# Designing a minibinder against a Treponema C39 family peptidase

The target is a C39 family peptidase from Treponema, possibly a single domain of it.

Target sequence: MDFQDGFKCSGFSFAFVMRHWNISADGNSAYEKMPNKMRGGYVYPKGIFNFLSKNGFKVKYCRGNLNSLKNAVATGNPVIAMIKIRPDKNWLHYVPVVGYDGQNIFVAESLAELSNCNEPHYNRRIPAKEFKKLWNTAMPKMPLYANTFFTVER

Starting binder sequence: MTFVEKLKKLIEEMLSKNPPKKLKENLEKALKLVDEGKVKEVSDDNDIVQPDIVREIHFVLQDFGKIEKYLK

The two are predicted to dock like this:
């Protein structure tokens, strides 16, 4: 079932950040080292924040609108967003956001079944309107999950 | 209800469950930030980013969630 592979996305997002600065990294081994895992293996946002910080990065955990996400991406620094796998389910997933155009958000997708293109730096194009739906990750006990992203500087 | 109003109500509910001292103090700090207007609504009309305040409140809510099942 795709659930089991989806919960390791935090490790693959971390490996993407490392490779941005030409540091060798493996997504599976990174996932195994991450703190703050929930039952079932999903890493809480606090775990990603702490693991990136522990590894020497300056990390901001941000909340904003789509334009603020695009502005963060435009700096050229790594950005990781938390989105749903499906718009109708609270199945959470981390993706590096690497670019955008007038119509789409470009992500480096670690779930092969969600890939829809083969570009040098991204493998999934998400229409901006659909991205906003997926990015609406608020839950009754965690309303602040929606519209969140990490920015990472070295 | 607005997002900010929902957040305030949630923090007040958490405090009513008498969490441990450290977490209670952090929830009180989070409530103060909300009451001072430091948490803003997200809208397409402004590009405000709230990194320090979101982190300070968001992680406290996470910490509460981890121990909520042990509270009366």

All structures and outcomes described here come from computer prediction, and none has been measured experimentally.

## The binder's helices and connecting loop

What follows from L7I and V54I? Binder L7, in helix 1, rests on target L144, and V54, in helix 3, on target R63.

Result: Predicted affinity is essentially unchanged, so the starting sequence remains the working design. Both isoleucines keep those contacts, and I7 also reaches target P143. Similar hydrophobic side chains seem interchangeable here.

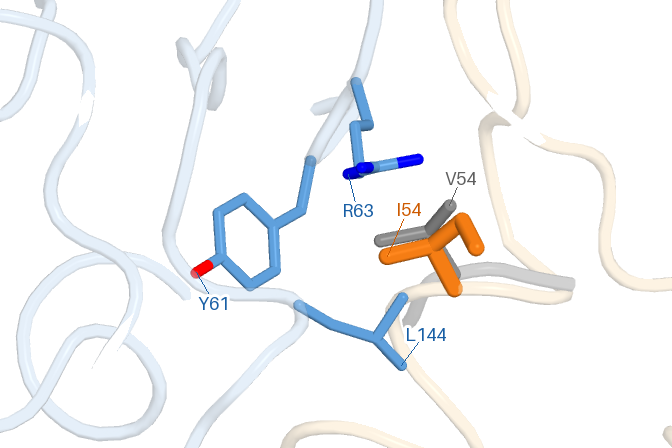
V54I beside target Y61, R63 and L144, with the old side chain gray, the new one orange and target residues blue. Only one of the repeated predictions is pictured each time, with dashes for its possible hydrogen bonds; the description keeps to bonds found in a majority of the models.

How does helix 3 respond to R55I and D63Y? Binder R55 lies against target F49, while D63 forms a salt bridge with target K46.

Result: The model finds this variant far less likely to bind, and it is dropped. It cannot be placed reliably on the target, so its contacts are unknown. Removing the salt bridge may contribute.

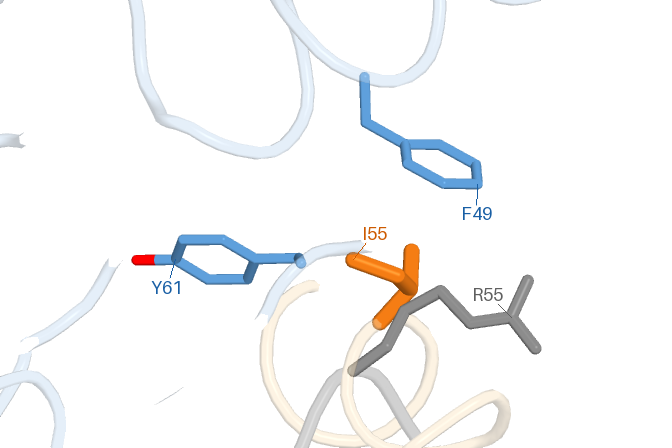
R55I with target F49 and Y61.

What about P51S with Q62E? Binder loop residue P51 touches target K60, and Q62, in helix 3, touches target Y44.

Result: A large predicted gain makes this the working design. S51 sits against target C62. E62 keeps Y44, adds target P45 and hydrogen-bonds to the backbone of target K46. A more flexible loop or an acid near that lysine could help, but their effects cannot be separated.

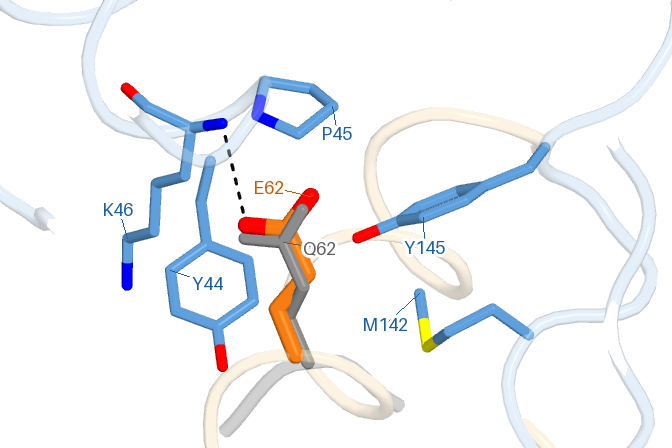
Q62E among target Y44, P45, K46, M142 and Y145.

What happens with V49G and F59S? The binder's loop V49 contacts target C62, and F59, in helix 3, nestles among target P45, K46, F49 and Y61.

Result: The modelled interface deteriorates, and neither substitution is kept. G49 only grazes the target, and S59 offers just a hydrogen bond to K46. That probably fails to replace the lost hydrophobic packing.

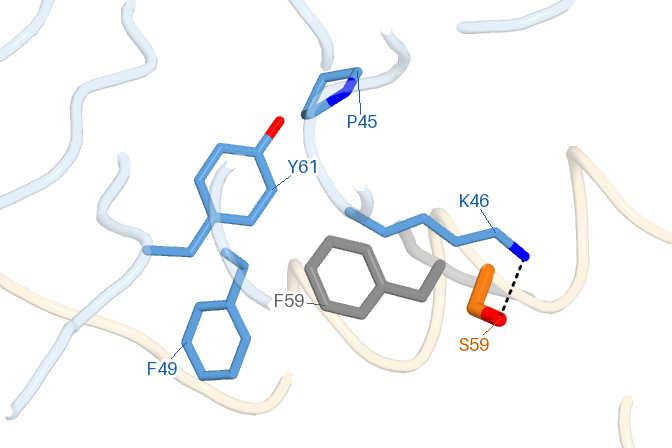
F59S with target P45, K46, F49 and Y61.

How do V42I and K66D fare? Binder loop residue V42 fits against target R63, G64, N65 and N147, while K66, in helix 3, leans on target Y44.

Result: There is a predicted loss, so the working design stands. I42 loses N147, and D66 has no lasting contact. Aspartate may be too short to cover the tyrosine ring, or isoleucine may fit less well than valine.

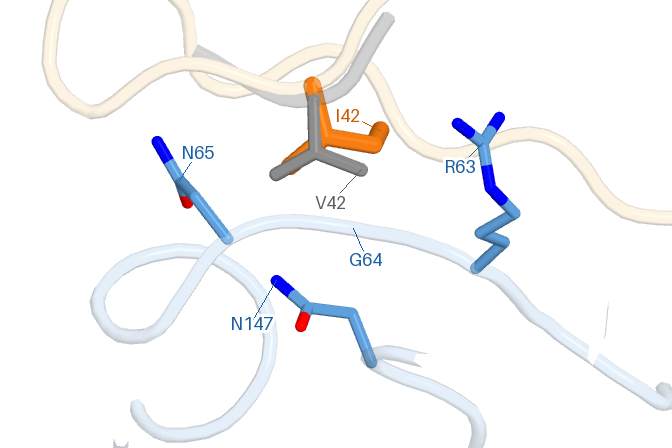
V42I beside target R63, G64, N65 and N147.

## Around target R63 and N65

What comes of F3H and E41D? In binder helix 1, F3 touches target R63, P143 and L144, while loop residue E41 only brushes R63.

Result: Predicted affinity increases, and both substitutions carry forward. H3 hydrogen-bonds to R63 and contacts target A138 and P143, while D41 stays peripheral. Binder S51 gains a hydrogen bond to the backbone of target Y61. A polar residue may suit position 3, although D41 could also contribute.

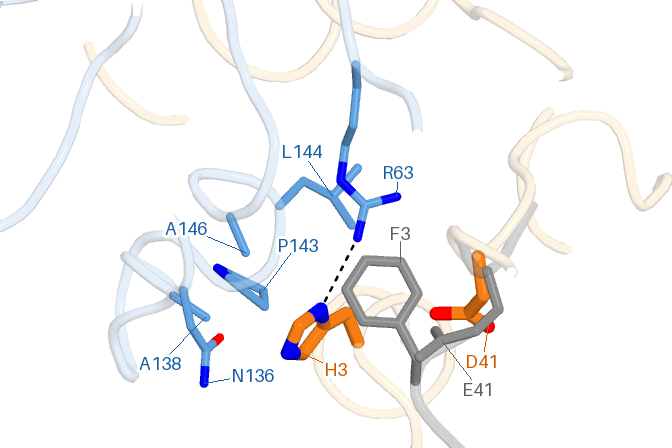
F3H and E41D with target R63, N136, A138, P143, L144 and A146.

What do D41N and D44Y do in the binder's loop? D41 scarcely meets target R63, and D44 makes a salt bridge with target K132.

Result: The modelled interface deteriorates sharply, and the variant is discarded. N41 remains marginal. The new tyrosine contacts K132 and hydrogen-bonds to target N147, but it cannot pair charges with the lysine, a plausible cause of the loss.

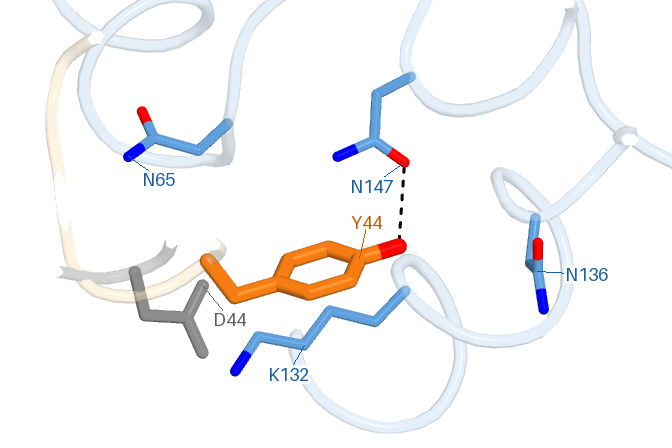
D44Y near target N65, K132, N136 and N147.

And V42L with Q50I? Binder V42 lies along target R63, G64, N65 and N147, and loop residue Q50 shares a backbone-to-backbone hydrogen bond with R63.

Result: Predicted affinity decreases greatly, so both are set aside. L42 loses N65, I50 only skims target C62, and the backbone bond to R63 passes to binder V49. The loop appears to shift, perhaps because the new side chains fit its original path poorly.

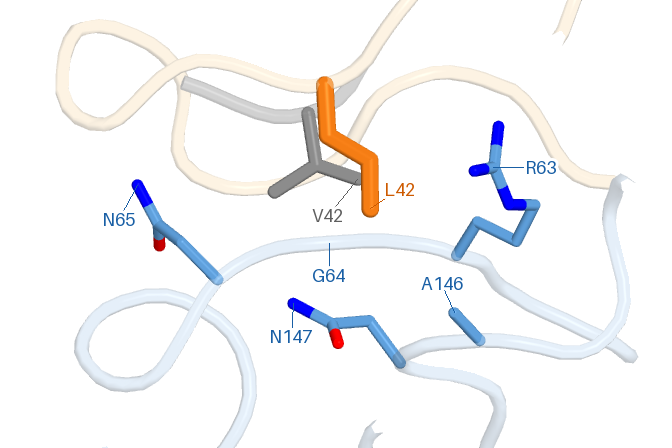
V42L with target R63, G64, N65, A146 and N147.

## The target's K141–Y145 loop and its neighbours

What is the effect of L7K and E68R? Binder L7 covers target L144, and E68, in helix 3, forms a salt bridge with target K141.

Result: This is a large predicted loss, and the working design stays. K7 still touches L144 but brings positive charge close to target R63, while R68 finds no stable partner. Repulsion and the missing salt bridge probably both count.

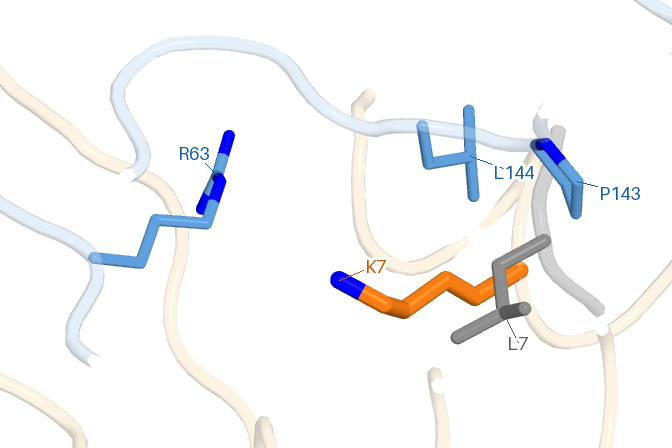
L7K beside target R63, P143 and L144.

Where do F59H and L61S lead? In binder helix 3, F59 now contacts target K46 and F49, and L61 contacts target M142.

Result: By the model, the variant is much less likely to bind, and it is not retained. H59 hydrogen-bonds to K46 but gives up the packing, and S61 still touches M142. As with F59S, a polar side chain seems a poor match for this patch, though L61S may share responsibility.

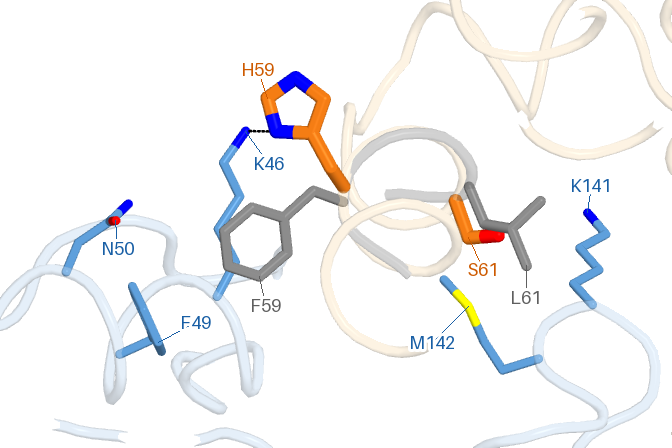
F59H and L61S with target K46, F49, N50, K141 and M142.

What about H3N and H58N? Binder H3 hydrogen-bonds to target R63 and touches A138 and P143. H58, in helix 3, sits among target Y61, L144 and Y145, hydrogen-bonding to Y61 and the L144 backbone.

Result: The modelled interface improves, giving a new working design. N3 touches only P143, so the bond to R63 looks dispensable. N58 keeps both hydrogen bonds and adds target M142, while binder E62 gains a hydrogen bond to Y145. The smaller amide may let helix 3 settle better, although H3N could also matter.

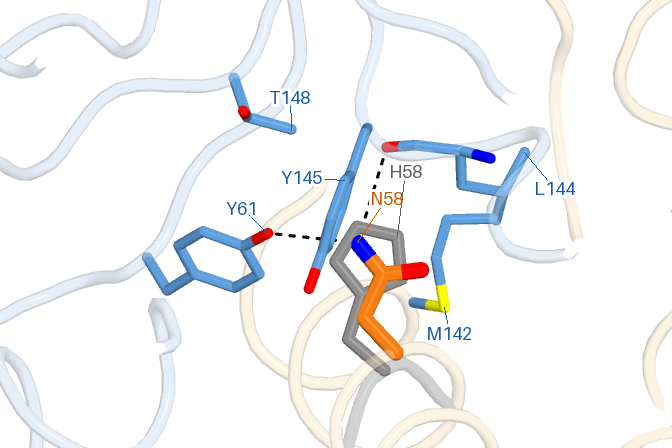
H58N among target Y61, M142, L144, Y145 and T148.

## The binder's loop and the face of helix 3

How do K6Y and D47H turn out? Binder K6, in helix 1, rests on target P143, and loop residue D47 hydrogen-bonds to target N65 and N67.

Result: Predicted affinity decreases, and the pair is rejected. Y6 keeps P143 and hydrogen-bonds to the backbone of target P140, but H47 hardly reaches the asparagines. Losing the aspartate's bonds likely outweighs the added contact.

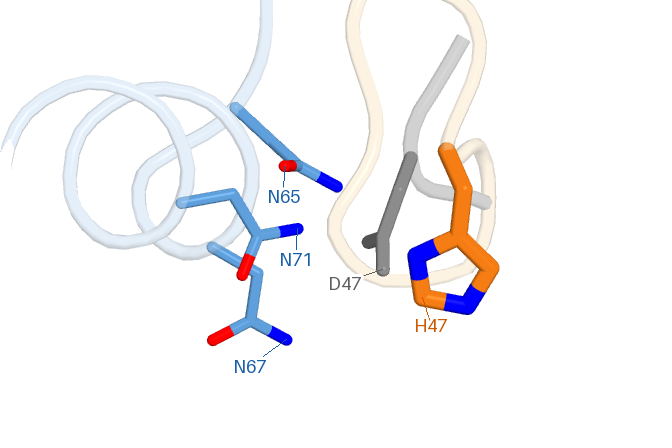
D47H with target N65, N67 and N71.

What if Q50I is paired with K66R? Binder Q50 makes the backbone bond to target R63, and K66 lies against target Y44.

Result: The variant is less likely to bind, by the model, and is left behind. This time I50 preserves the backbone bond, while R66 only brushes target Y44 and K141. Weaker packing on Y44 may matter, as with K66D, but the contacts reveal no cost for I50.

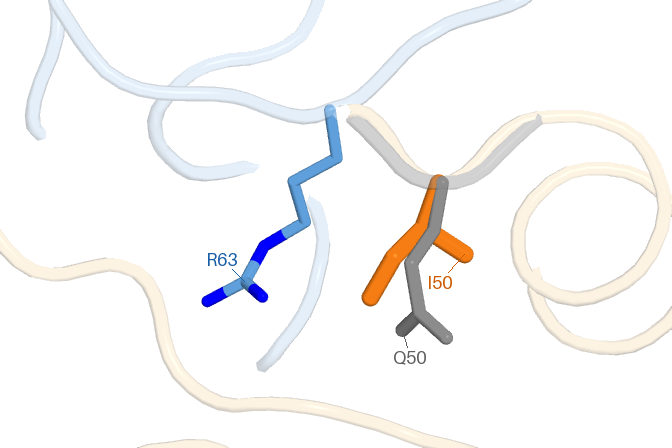
Q50I beside target R63.

What follows from L61V and E62A? Binder L61 touches target M142. E62 contacts target Y44, M142 and Y145, with hydrogen bonds to Y145 and the K46 backbone.

Result: The prediction hardly moves, and the working design is retained. V61 keeps M142, and A62 keeps Y44 and M142 without either hydrogen bond. Those bonds therefore seem optional, which cautions against crediting them for the earlier gains.

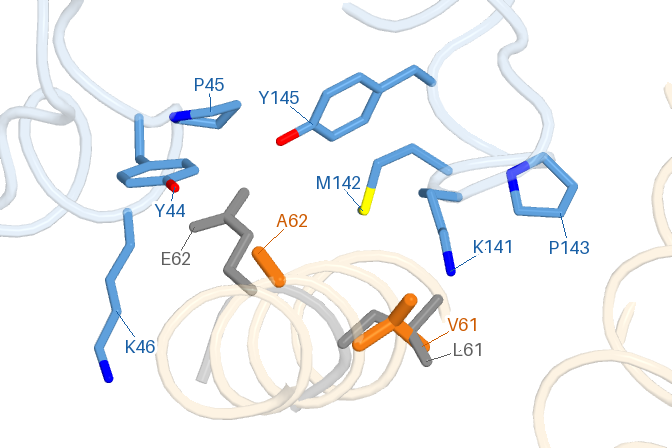
E62A and L61V with target Y44, P45, K46, K141, M142, P143 and Y145.

How do Q50A and N58M compare with the working design? Binder Q50 bonds to the backbone of target R63. N58 hydrogen-bonds to target Y61 and the L144 backbone, also touching M142 and Y145.

Result: A steep predicted loss rules the variant out. A50 touches target K60 and loses the backbone bond. M58 contacts Y61, L144 and Y145 but makes no hydrogen bonds, suggesting that packing alone may not satisfy this site.

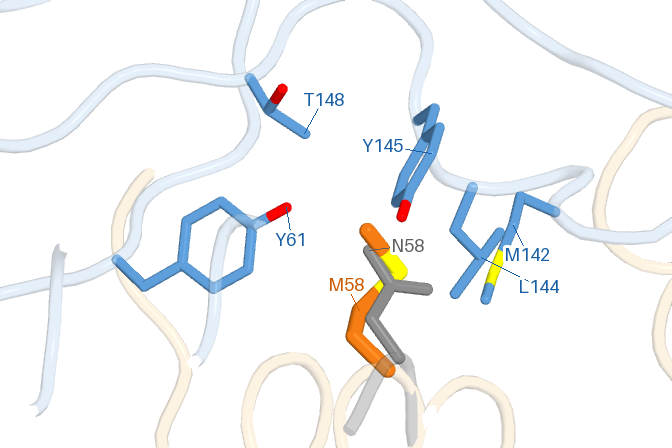
N58M among target Y61, M142, L144, Y145 and T148.

What do R55F and E68D bring to helix 3? Binder R55 lies across target F49 and Y61, and E68 pairs with target K141.

Result: The modelled interface deteriorates, so neither carries forward. F55 keeps only F49, and D68 touches target M38 instead of K141. Aspartate is perhaps too short for the salt bridge, and the ring may lack arginine's reach.

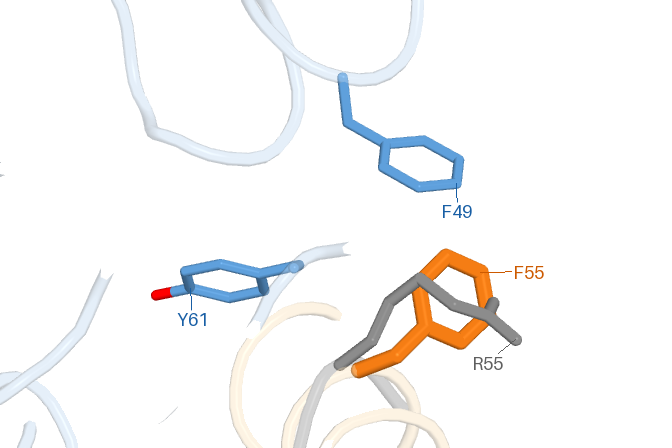
R55F with target F49 and Y61.

What happens to the loop with D44E and N46S? Binder D44 pairs with target K132, and the backbone of binder N46 hydrogen-bonds to target N65.

Result: Predicted affinity holds about level, leaving the working design in place. Both interactions survive, presumably because glutamate keeps the charge and serine supplies the same backbone.

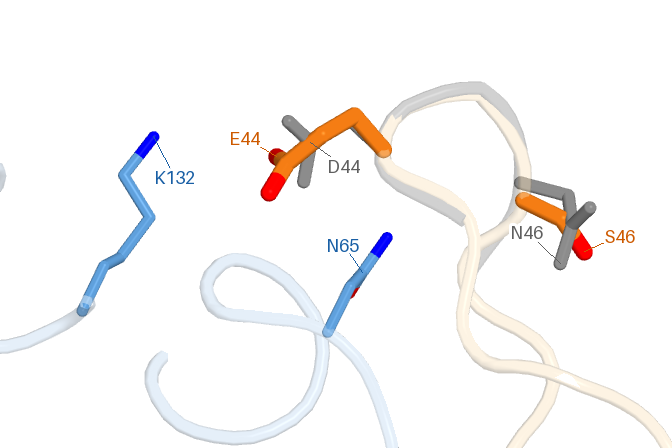
D44E and N46S beside target N65 and K132.

What about V49G with N58E? Binder V49 rests on target C62, while N58 hydrogen-bonds to target Y61 and the L144 backbone.

Result: The model rates this variant far less likely to bind, and it is dropped. G49 loses C62, and binder D47 loses its bonds to target N65 and N67. E58 still bonds to Y61 but switches to the backbone of target Y145. A looser loop and a charge in hydrophobic surroundings could both be costly.

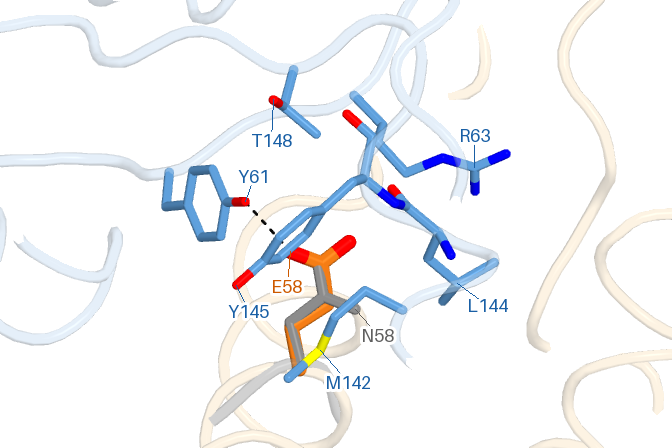
N58E with target Y61, R63, M142, L144, Y145 and T148.

How does the loop take S43L and D44Y? The backbone of binder S43 hydrogen-bonds to target N65, and D44 forms the salt bridge with target K132.

Result: Predicted affinity decreases sharply, and the substitutions are not adopted. L43 keeps the backbone bond, but the tyrosine only grazes N65, and binder D47 loses its hydrogen bonds. Both D44Y variants fare badly while D44E is tolerated, which points to the negative charge.

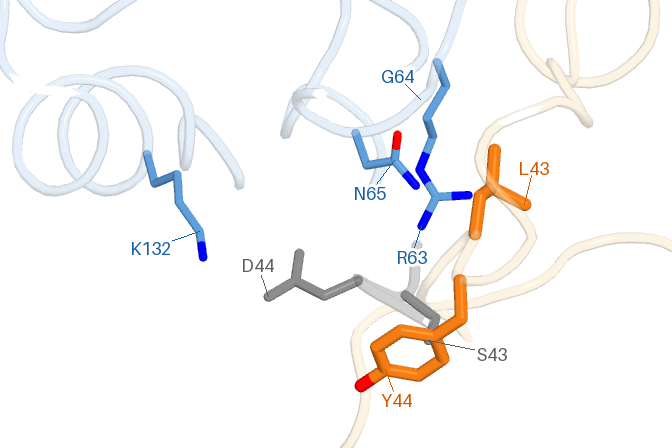
S43L and D44Y with target R63, G64, N65 and K132.

## What the target wants from a binder

The best design overall combines F3N, E41D, P51S, H58N and Q62E. It is a large predicted gain over the start, with a confidently modelled interface.

Final binder sequence: MTNVEKLKKLIEEMLSKNPPKKLKENLEKALKLVDEGKVKDVSDDNDIVQSDIVREINFVLEDFGKIEKYLK

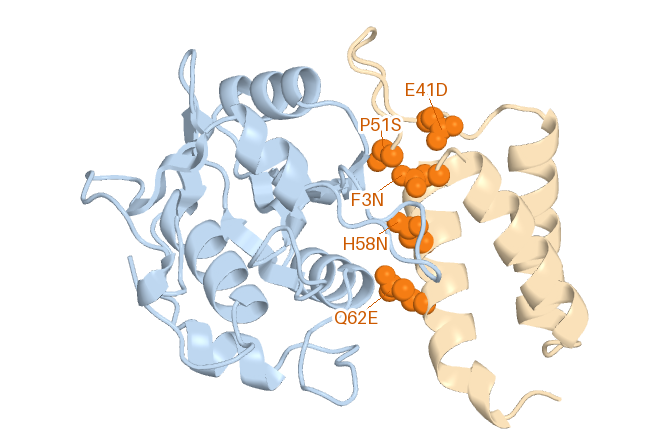
The final complex, with the target pale blue, the binder pale orange and side chains that differ from the start as orange spheres.

Because substitutions came in pairs, preferences at single positions are inferences. In the binder's loop, the predictions favor backbone hydrogen bonds to target R63 and N65, supported by valines at 42 and 49, Q50 and S51. They also favor an acid at 44 for target K132 and aspartate at 47 for target N65 and N67.

In helix 3, they favor a compact, neutral hydrogen-bonding residue at 58, phenylalanine at 59 for the patch around target F49, and the long side chains of R55 and K66 against target aromatic rings. Binder D63 and E68 supply acids for target K46 and K141, while positions 61 and 62 tolerate smaller residues. In helix 1, leucine or isoleucine at 7 suits target P143 and L144, and position 3 can be polar.

The predictions argue against breaking the salt bridges, placing positive charge near target R63, stripping the side chain from binder 49, or trading the packing of F59 for a hydrogen bond.